# A nanobody at the helical face of ArsD

A phenylalanine follows a proline in one helix of ArsD, the bacterial arsenical resistance operon repressor, placing two nonpolar rings side by side near a polar loop. This study followed mutations in a nanobody directed at that protein. All structures and binding changes came from computed predictions, and none was measured.

Target sequence: MKIEFYEPAMCCTTGLCGPSVDERLVRLNEDLRRLQAEEPGITVERYAINQRPFKFRDNADVYKLVTANGKKILPVTTVDGKVVKTRNYPSYDEMRAELDRGTHES

Starting nanobody: QVQLQESGGGSVQAGGSLKLSCAASGRDTNLDIFGWFRQAPGQDREFVATIDRSGSTNYADSVKGRFTISRDNAKNTGYLQMNSLKPEDTAVYYCAALRFEDDDTLRLDFYWGQGTQVTVSS

Predicted structure:
Amino acid sequence: MKIEFYEPAMCCTTGLCGPSVDERLVRLNEDLRRLQAEEPGITVERYAINQRPFKFRDNADVYKLVTANGKKILPVTTVDGKVVKTRNYPSYDEMRAELDRGTHES
Amino acid sequence: QVQLQESGGGSVQAGGSLKLSCAASGRDTNLDIFGWFRQAPGQDREFVATIDRSGSTNYADSVKGRFTISRDNAKNTGYLQMNSLKPEDTAVYYCAALRFEDDDTLRLDFYWGQGTQVTVSS
Repeated sequence: MKIEFYEPAMCCTTGLCGPSVDERLVRLNEDLRRLQAEEPGITVERYAINQRPFKFRDNADVYKLVTANGKKILPVTTVDGKVVKTRNYPSYDEMRAELDRGTHES
Repeated sequence: QVQLQESGGGSVQAGGSLKLSCAASGRDTNLDIFGWFRQAPGQDREFVATIDRSGSTNYADSVKGRFTISRDNAKNTGYLQMNSLKPEDTAVYYCAALRFEDDDTLRLDFYWGQGTQVTVSS
């Protein structure tokens, strides 16, 4: 199970390079740590457009969303390549629900 | 509107070094990202490295510590220094570049070079 985040331009790997800390990124990091501890088989990858721009082309659905909607669509989250959230980061509960849905489709 | 021309490919023995260049020409050569990809016969194109305008870099795990990407913004040129080359590095190497808008609309204008062959013999 793979969760991928397609994120707006960041001046550093954490995105914490302005005068204030982005609480959404702090919460995301905490939620991901919790989720990975509960589900150690998941893979999480993060792609800022200024750091991993070519990843945005590799997923056709993400590419279409970004080119049609512009940077306002970011962040975009996929689970196993399927878009599950746009314009904001998913909460822990939203990520948990997607992972549970994937487990039940067998 | 942008053309990319790779140079510096060739044949070397294992353990050798090569430096690839990618010169950008045309209109709007103010590129945000330079990148390198490679493709060996019968395999999918593989990401190698990227460098952004500020000089921040990313590498594939298979090349970390051996390859160094750089850019000269005044010359609109990207570079890939390849050290400690292995036979598995044999591929056609493609320069890539991206220009994106910094407004409410995000355009992803991807440009690709024609490729340069790198052959590493054992």

Numbering runs sequentially along each chain, without antibody conventions. Each variant was made from the parent sequence, the best design so far, and its mutations were kept only where stated.

## The three binding loops

The starting nanobody had no reliable pose, so its contacts were unknown. The first variant changed Phe34 to Met in CDR1, Asn58 to Asp in CDR2 and Asp104 to Pro in CDR3. With these in place, predicted binding stayed about level. Asp58 formed a salt bridge with ArsD Arg52, Pro104 grazed ArsD Lys71 and Lys72, and Met34 made no lasting contact.

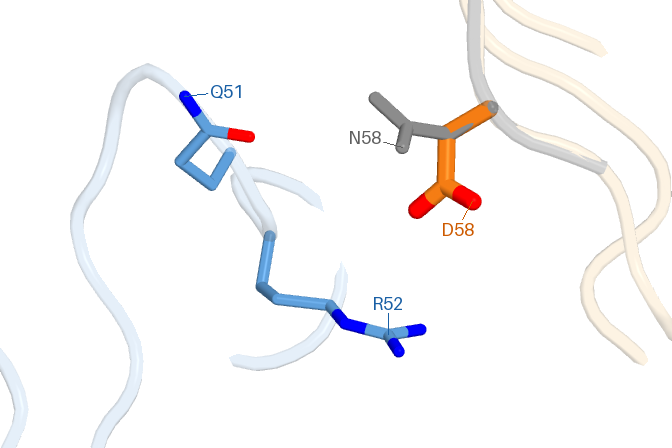
Asn58 to Asp near ArsD Gln51 and Arg52, with the old binder overlaid on the new pose; in close-ups, old side chains are gray, new ones orange and target residues blue. Each close-up shows one of several predicted models, with close polar atoms joined by dashes; the text goes by what most predictions agree on, which may be fewer bonds.

Changing Leu108 to Met in CDR3, again from the unplaced starting design, greatly strengthened predicted binding and gave a new parent sequence. Met108 packed against ArsD Ile49 and Tyr63, with a backbone hydrogen bond to the latter. Its flexible, unbranched side chain probably fitted this nonpolar patch better than leucine's fork.

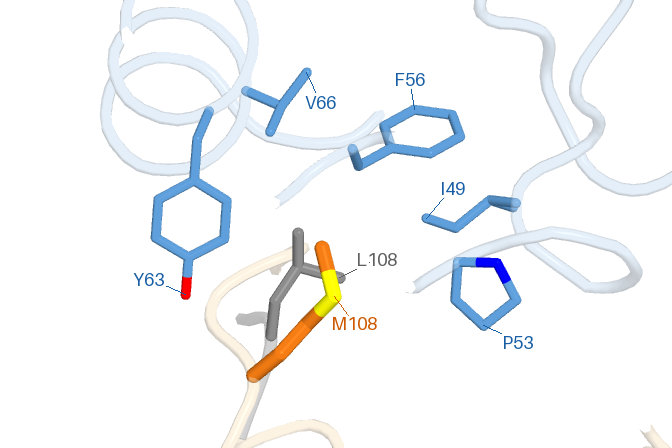
Leu108 to Met among ArsD Ile49, Pro53, Phe56, Tyr63 and Val66.

## Around ArsD Ile49 and Asn50

The next variant changed Ala97 to Leu, Phe100 to Val and Asp104 to Trp. Ala97 had brushed ArsD Phe54, Phe100 had packed on ArsD Ile49, and Asp104 had skimmed ArsD Gly70. Against the parent sequence, predicted binding was far inferior, and no dependable pose remained. Added bulk or lost packing could have been responsible.

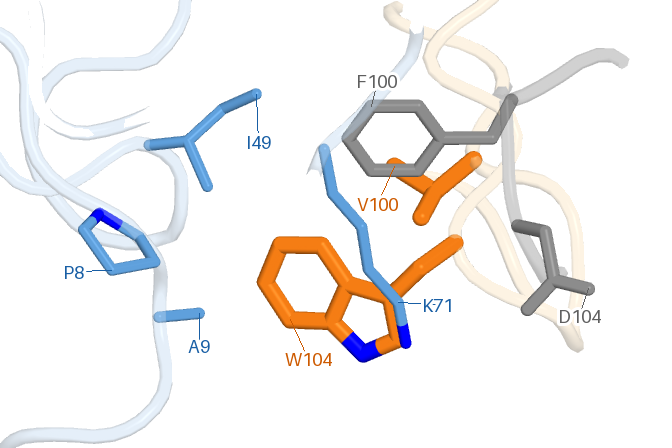
Asp104 to Trp and Phe100 to Val near ArsD Ile49 and Lys71.

Thr50 to Glu and Asp52 to Phe in CDR2 were combined with Leu98 to Met in CDR3. Thr50 had hydrogen-bonded to the backbone of ArsD Gln51, Asp52 to ArsD Asn50, and Leu98 had rested on ArsD Pro53. The forecast was much weaker binding, with no trustworthy pose. Replacing two short hydrogen-bonding side chains was a plausible, though unisolated, cause.

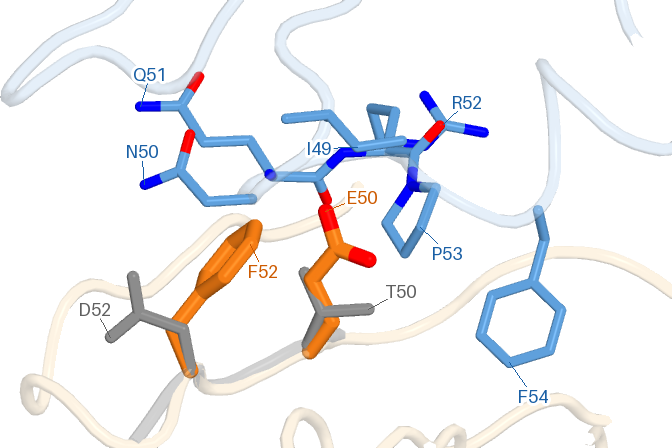
Asp52 to Phe and Thr50 to Glu, overlaid on the earlier pose beside ArsD Ile49 through Phe54.

## CDR3 beside ArsD Gly70 and Lys71

Asp102 to Glu lengthened a binder side chain that had no stable target contact. With it in place, predicted binding fell sharply and the pose became uncertain. The contacts offered no explanation.

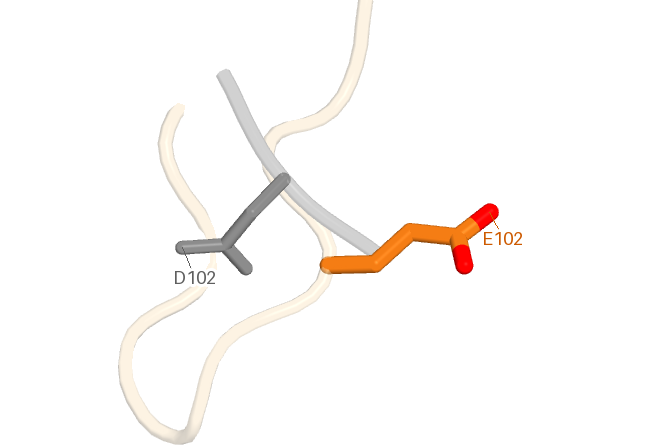
Asp102 to Glu, with no target residue near enough to be drawn.

Another variant changed Asp103 to Trp, Leu106 to Tyr and Met108 to Ile. Asp103 had grazed ArsD Lys71, Leu106 had nestled among ArsD Ile49, Val66, Gly70 and Lys71, and Met108 had held ArsD Ile49 and Tyr63. Together the mutations greatly weakened predicted binding and left no clear pose. Two well-packed residues had changed shape at once, obscuring the cause.

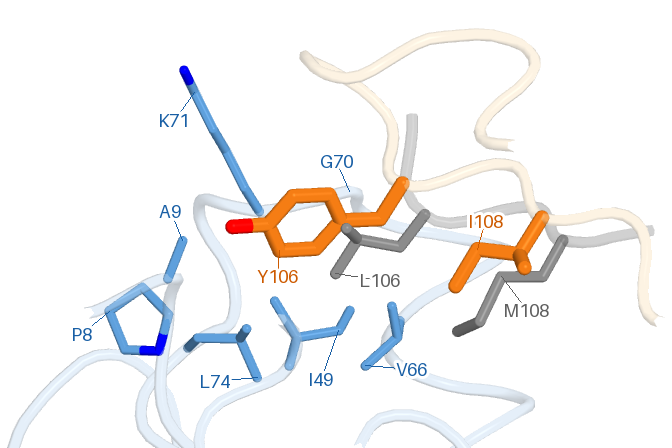
Leu106 to Tyr and Met108 to Ile near ArsD Ile49, Val66, Gly70 and Lys71.

Leu106 to Tyr was then tested alone in the same pocket. Compared with the parent sequence, its computed binding was far inferior, again without a reliable pose. This mutation therefore sufficed for the loss, perhaps because a rigid phenol ring was too long and polar for the space.

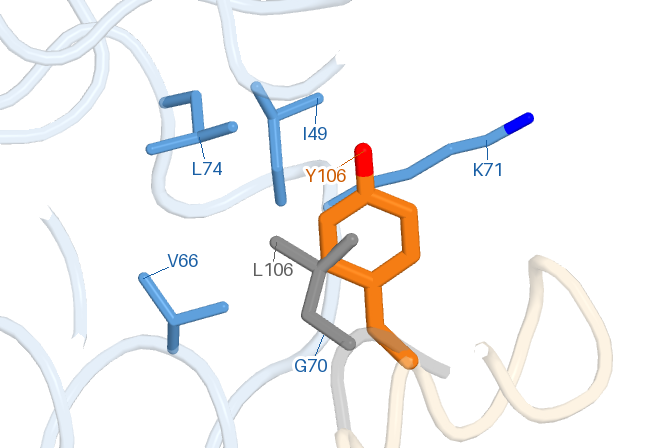
Leu106 to Tyr among ArsD Ile49, Val66, Gly70, Lys71 and Leu74.

Asp104 to Pro, also made alone, replaced a residue that only skimmed ArsD Gly70. It was expected to weaken binding severely, and the pose was unresolved. Proline might have constrained the loop unfavorably in this parent, although the first variant had accommodated it.

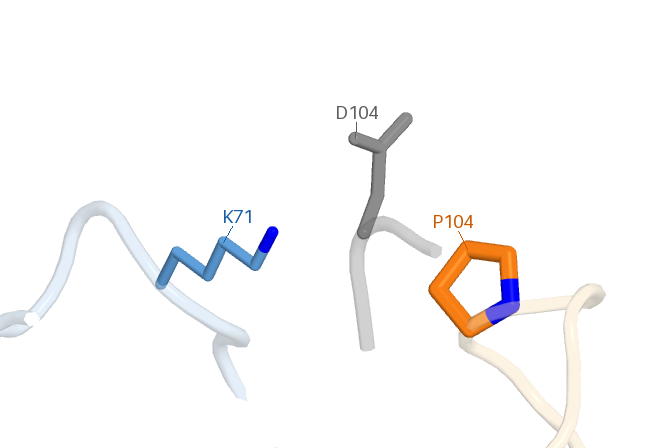
Asp104 to Pro, overlaid on the earlier pose near ArsD Lys71.

## The stretch from ArsD Asn50 to Pro53

Ile33 to Val shortened a CDR1 residue that packed on ArsD Asn50 and Pro53. With this mutation, predicted binding rose, and the variant became the parent sequence. Val33 retained only the proline contact, but binder residues Asp102, Asp104 and Thr105 gained contacts with ArsD Lys71, Lys72 and Ala68, respectively. Removing one carbon may have let CDR3 settle closer.

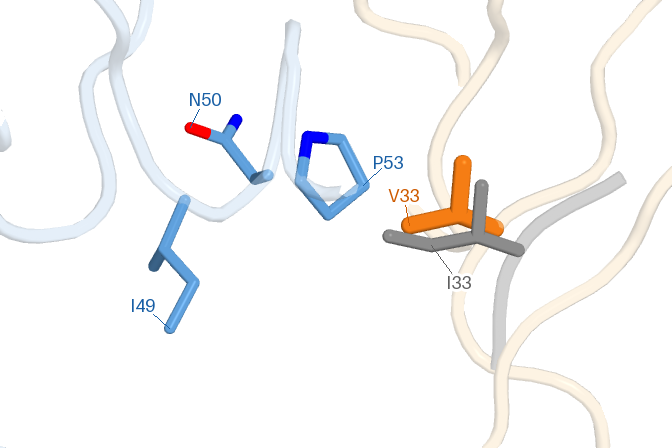
Ile33 to Val beside ArsD Ile49, Asn50 and Pro53.

Asn58 to Asp placed a charge on a binder residue lying against ArsD Gln51 and Arg52. It weakened predicted binding. Asp58 scarcely reached either residue, the salt bridge of the first variant was absent, and the three newly gained CDR3 contacts disappeared, though others formed. A neighboring arginine was apparently not enough to make an acid useful.

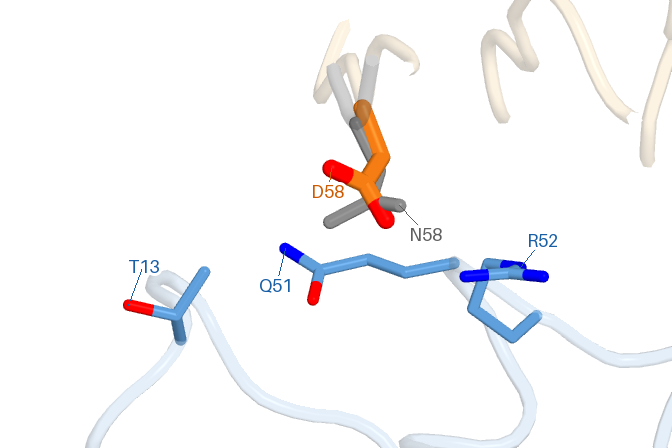
Asn58 to Asp near ArsD Thr13, Gln51 and Arg52.

Asn58 to Tyr came next, with Asn30 to Ser and Thr105 to Gly. Besides Asn58's contacts with ArsD Gln51 and Arg52, Thr105 had packed on ArsD Ala68, while Asn30 had no persistent partner. Predicted binding was superior to that of the parent sequence, and all three mutations were kept. Tyr58 packed on the same two residues and Gly105 only brushed the target, while binder Thr50 and Phe110 gained packing on ArsD Gln51 and Pro53, respectively. An aromatic face can suit long glutamine and arginine side chains, but the credit could not be divided.

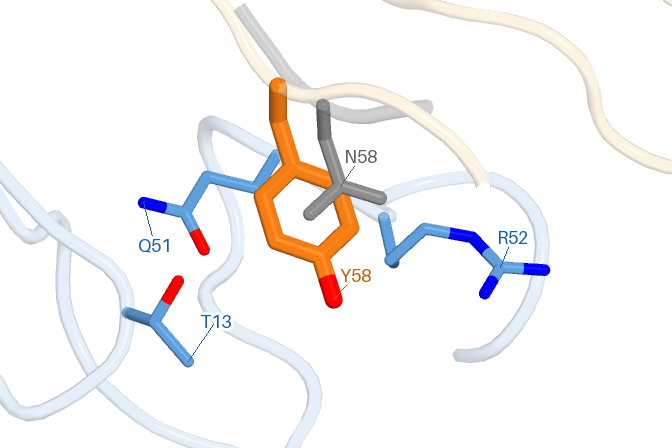
Asn58 to Tyr near ArsD Thr13, Gln51 and Arg52.

## The helices bearing ArsD Phe54 and Tyr63

A further variant changed Ala97 to Ser, Leu106 to Gln and Phe110 to Trp. Ala97 had grazed ArsD Phe54, and Leu106 had packed on ArsD Lys71 and shared a backbone hydrogen bond with ArsD Thr67. Phe110 had spanned ArsD Pro53, Phe54, Arg57 and Tyr63. The prediction was much weaker binding. Ser97 lost contact, Gln106 bonded to the backbone of ArsD Ala68, and Trp110 packed only on ArsD Ile49 and Pro53. Binder Met108 also lost its hydrogen bond, suggesting that CDR3 had shifted.

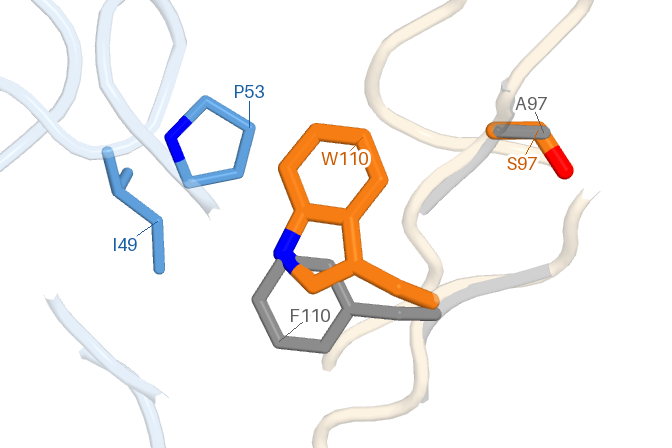
Phe110 to Trp and Ala97 to Ser near ArsD Ile49 and Pro53, with the old binder overlaid on the new pose.

## Both flanks of the site

Val33 to Ile was joined by Thr50 to Leu and Ser56 to Val. Val33 had rested on ArsD Pro53, Thr50 had packed and hydrogen-bonded at ArsD Gln51, and Ser56 had brushed ArsD Met10, Cys11 and Asn50. With these in place, predicted binding fell steeply and no credible pose remained. Reversing an earlier gain and removing Thr50's hydroxyl could both have contributed.

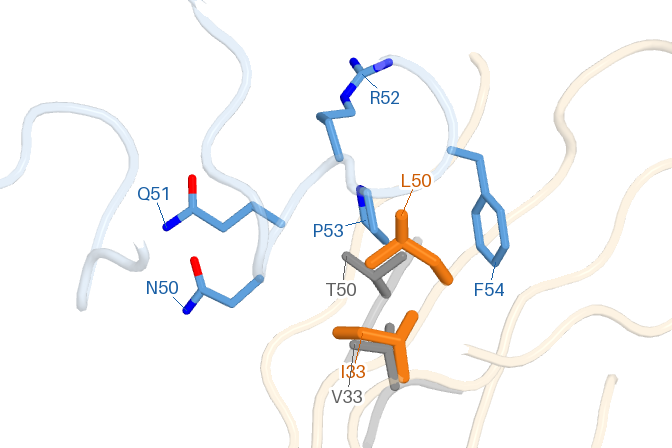
Thr50 to Leu and Val33 to Ile beside ArsD Asn50 through Phe54.

In CDR3, Leu98 to Val, Phe100 to Met and Asp102 to Glu were made together. Leu98 had packed on ArsD Pro53, Phe100 on ArsD Ile49 and Lys71, and Asp102 had lightly touched that lysine. The mutations strengthened predicted binding and entered the parent sequence. Val98 reached both ArsD Pro53 and Phe54, Met100 kept ArsD Ile49, and Glu102 packed on ArsD Lys71 and hydrogen-bonded to its backbone. Glu102 had fared badly alone in an earlier parent, so its longer reach seemed to depend on the surrounding sequence.

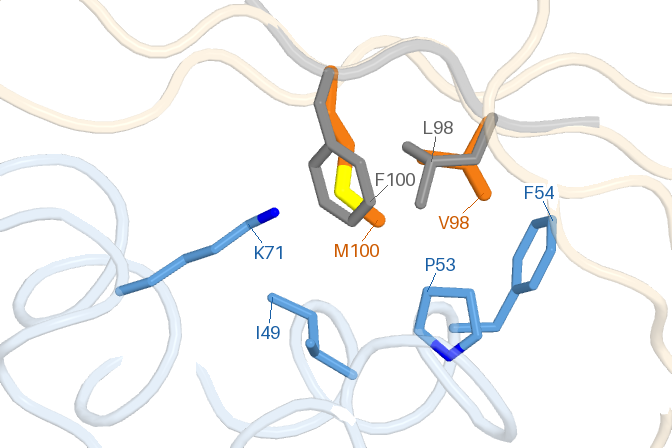
Phe100 to Met and Leu98 to Val near ArsD Ile49, Pro53, Phe54 and Lys71.

Ala97 to Ser was next tried alone, at the edge of ArsD Phe54. Its computed binding was practically indistinguishable from that of the parent sequence. Serine made the same glancing contact, which suggested that it had not driven the earlier loss alongside Gln106 and Trp110.

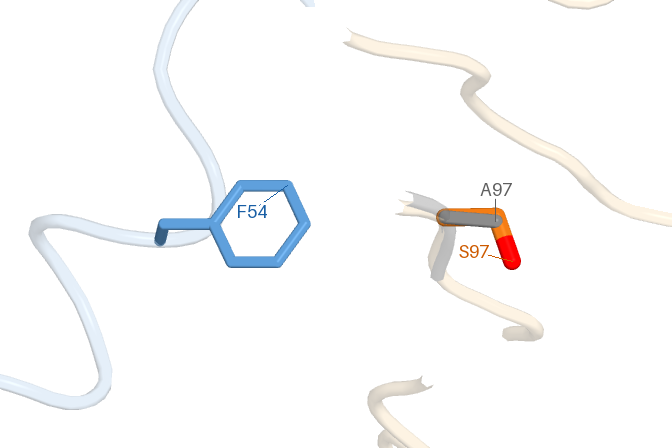
Ala97 to Ser beside ArsD Phe54.

Asp52 to Met, Gly105 to Ser and Leu106 to Val followed. Asp52 had hydrogen-bonded to ArsD Asn50, Gly105 had skimmed ArsD Thr67 through Gly70, and Leu106 had packed on ArsD Val66 and Lys71 while bonding to the ArsD Thr67 backbone. Binding was expected to be far weaker. Met52 and Val106 still packed against the target, but both hydrogen bonds vanished and Ser105 lost contact. Nonpolar packing apparently could not replace those bonds.

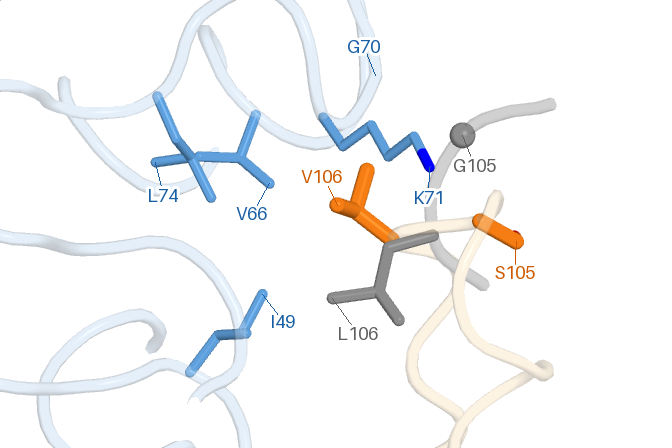
Leu106 to Val and Gly105 to Ser near ArsD Ile49, Val66, Gly70 and Lys71, with the old binder overlaid on the new pose.

Tyr58 to Phe removed the hydroxyl from the binder ring lying on ArsD Gln51 and Arg52. With this mutation, predicted binding stayed about level. Phe58 kept both contacts and added ArsD Thr13, implying that the hydroxyl was dispensable.

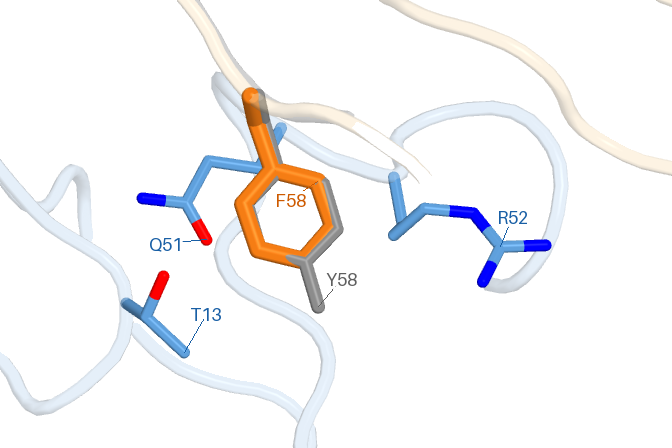
Tyr58 to Phe near ArsD Thr13, Gln51 and Arg52.

Ala97 to Phe, Met100 to Thr and Tyr111 to Trp were also combined. Ala97 and Tyr111 had grazed ArsD Phe54, while Met100 had packed on ArsD Ile49. The mutations weakened predicted binding. Phe97 gained no closer hold, Trp111 lost contact, and Thr100 merely brushed ArsD Lys71. Lost packing on ArsD Ile49 was a likely contributor.

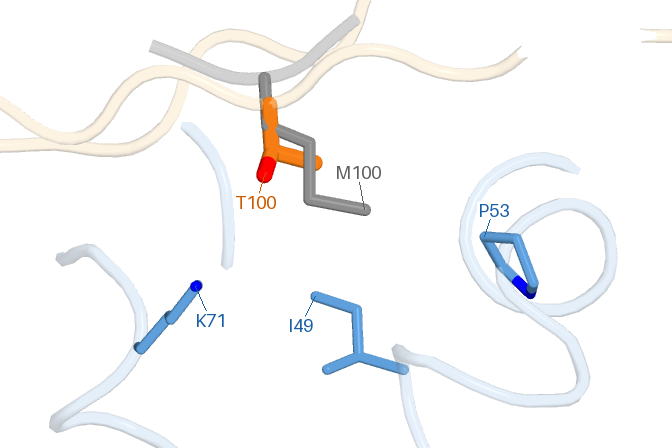
Met100 to Thr near ArsD Ile49, Pro53 and Lys71.

## The assembled interface

The best design carried Ser30, Val33, Tyr58, Val98, Met100, Glu102, Gly105 and Met108. It had a confidently modelled interface and was predicted to bind far better than the starting nanobody.

Final nanobody: QVQLQESGGGSVQAGGSLKLSCAASGRDTSLDVFGWFRQAPGQDREFVATIDRSGSTYYADSVKGRFTISRDNAKNTGYLQMNSLKPEDTAVYYCAAVRMEEDDGLRMDFYWGQGTQVTVSS

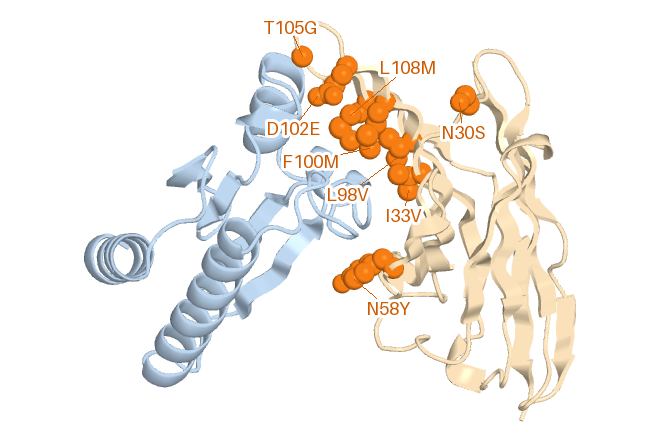
The final complex, with ArsD pale blue, the nanobody pale orange and the mutated side chains as orange spheres.

The predictions favored a nonpolar center. Binder Phe37, Ala96, Val98, Phe110 and Trp112 surrounded ArsD Phe54, and the compact Val33 and Val98 covered ArsD Pro53. Flexible methionines at binder positions 100 and 108 met ArsD Ile49, with Met108 also holding ArsD Tyr63.

On one flank, they favored short polar side chains, binder Thr50 and Asp52, for hydrogen bonds to ArsD Gln51 and Asn50, plus an aromatic ring at binder position 58 over ArsD Gln51 and Arg52. On the other, they favored binder Leu106 against ArsD Val66 and Lys71, with Glu102 reaching that lysine in the final loop context.

Mutations to avoid, on these predictions, were tyrosine at binder position 106, proline at 104 and aspartate at 58. Other replacements of Leu106, larger side chains at 50 and 52, and tryptophan at 110 appeared only in unfavorable combinations, so the case against them was less direct.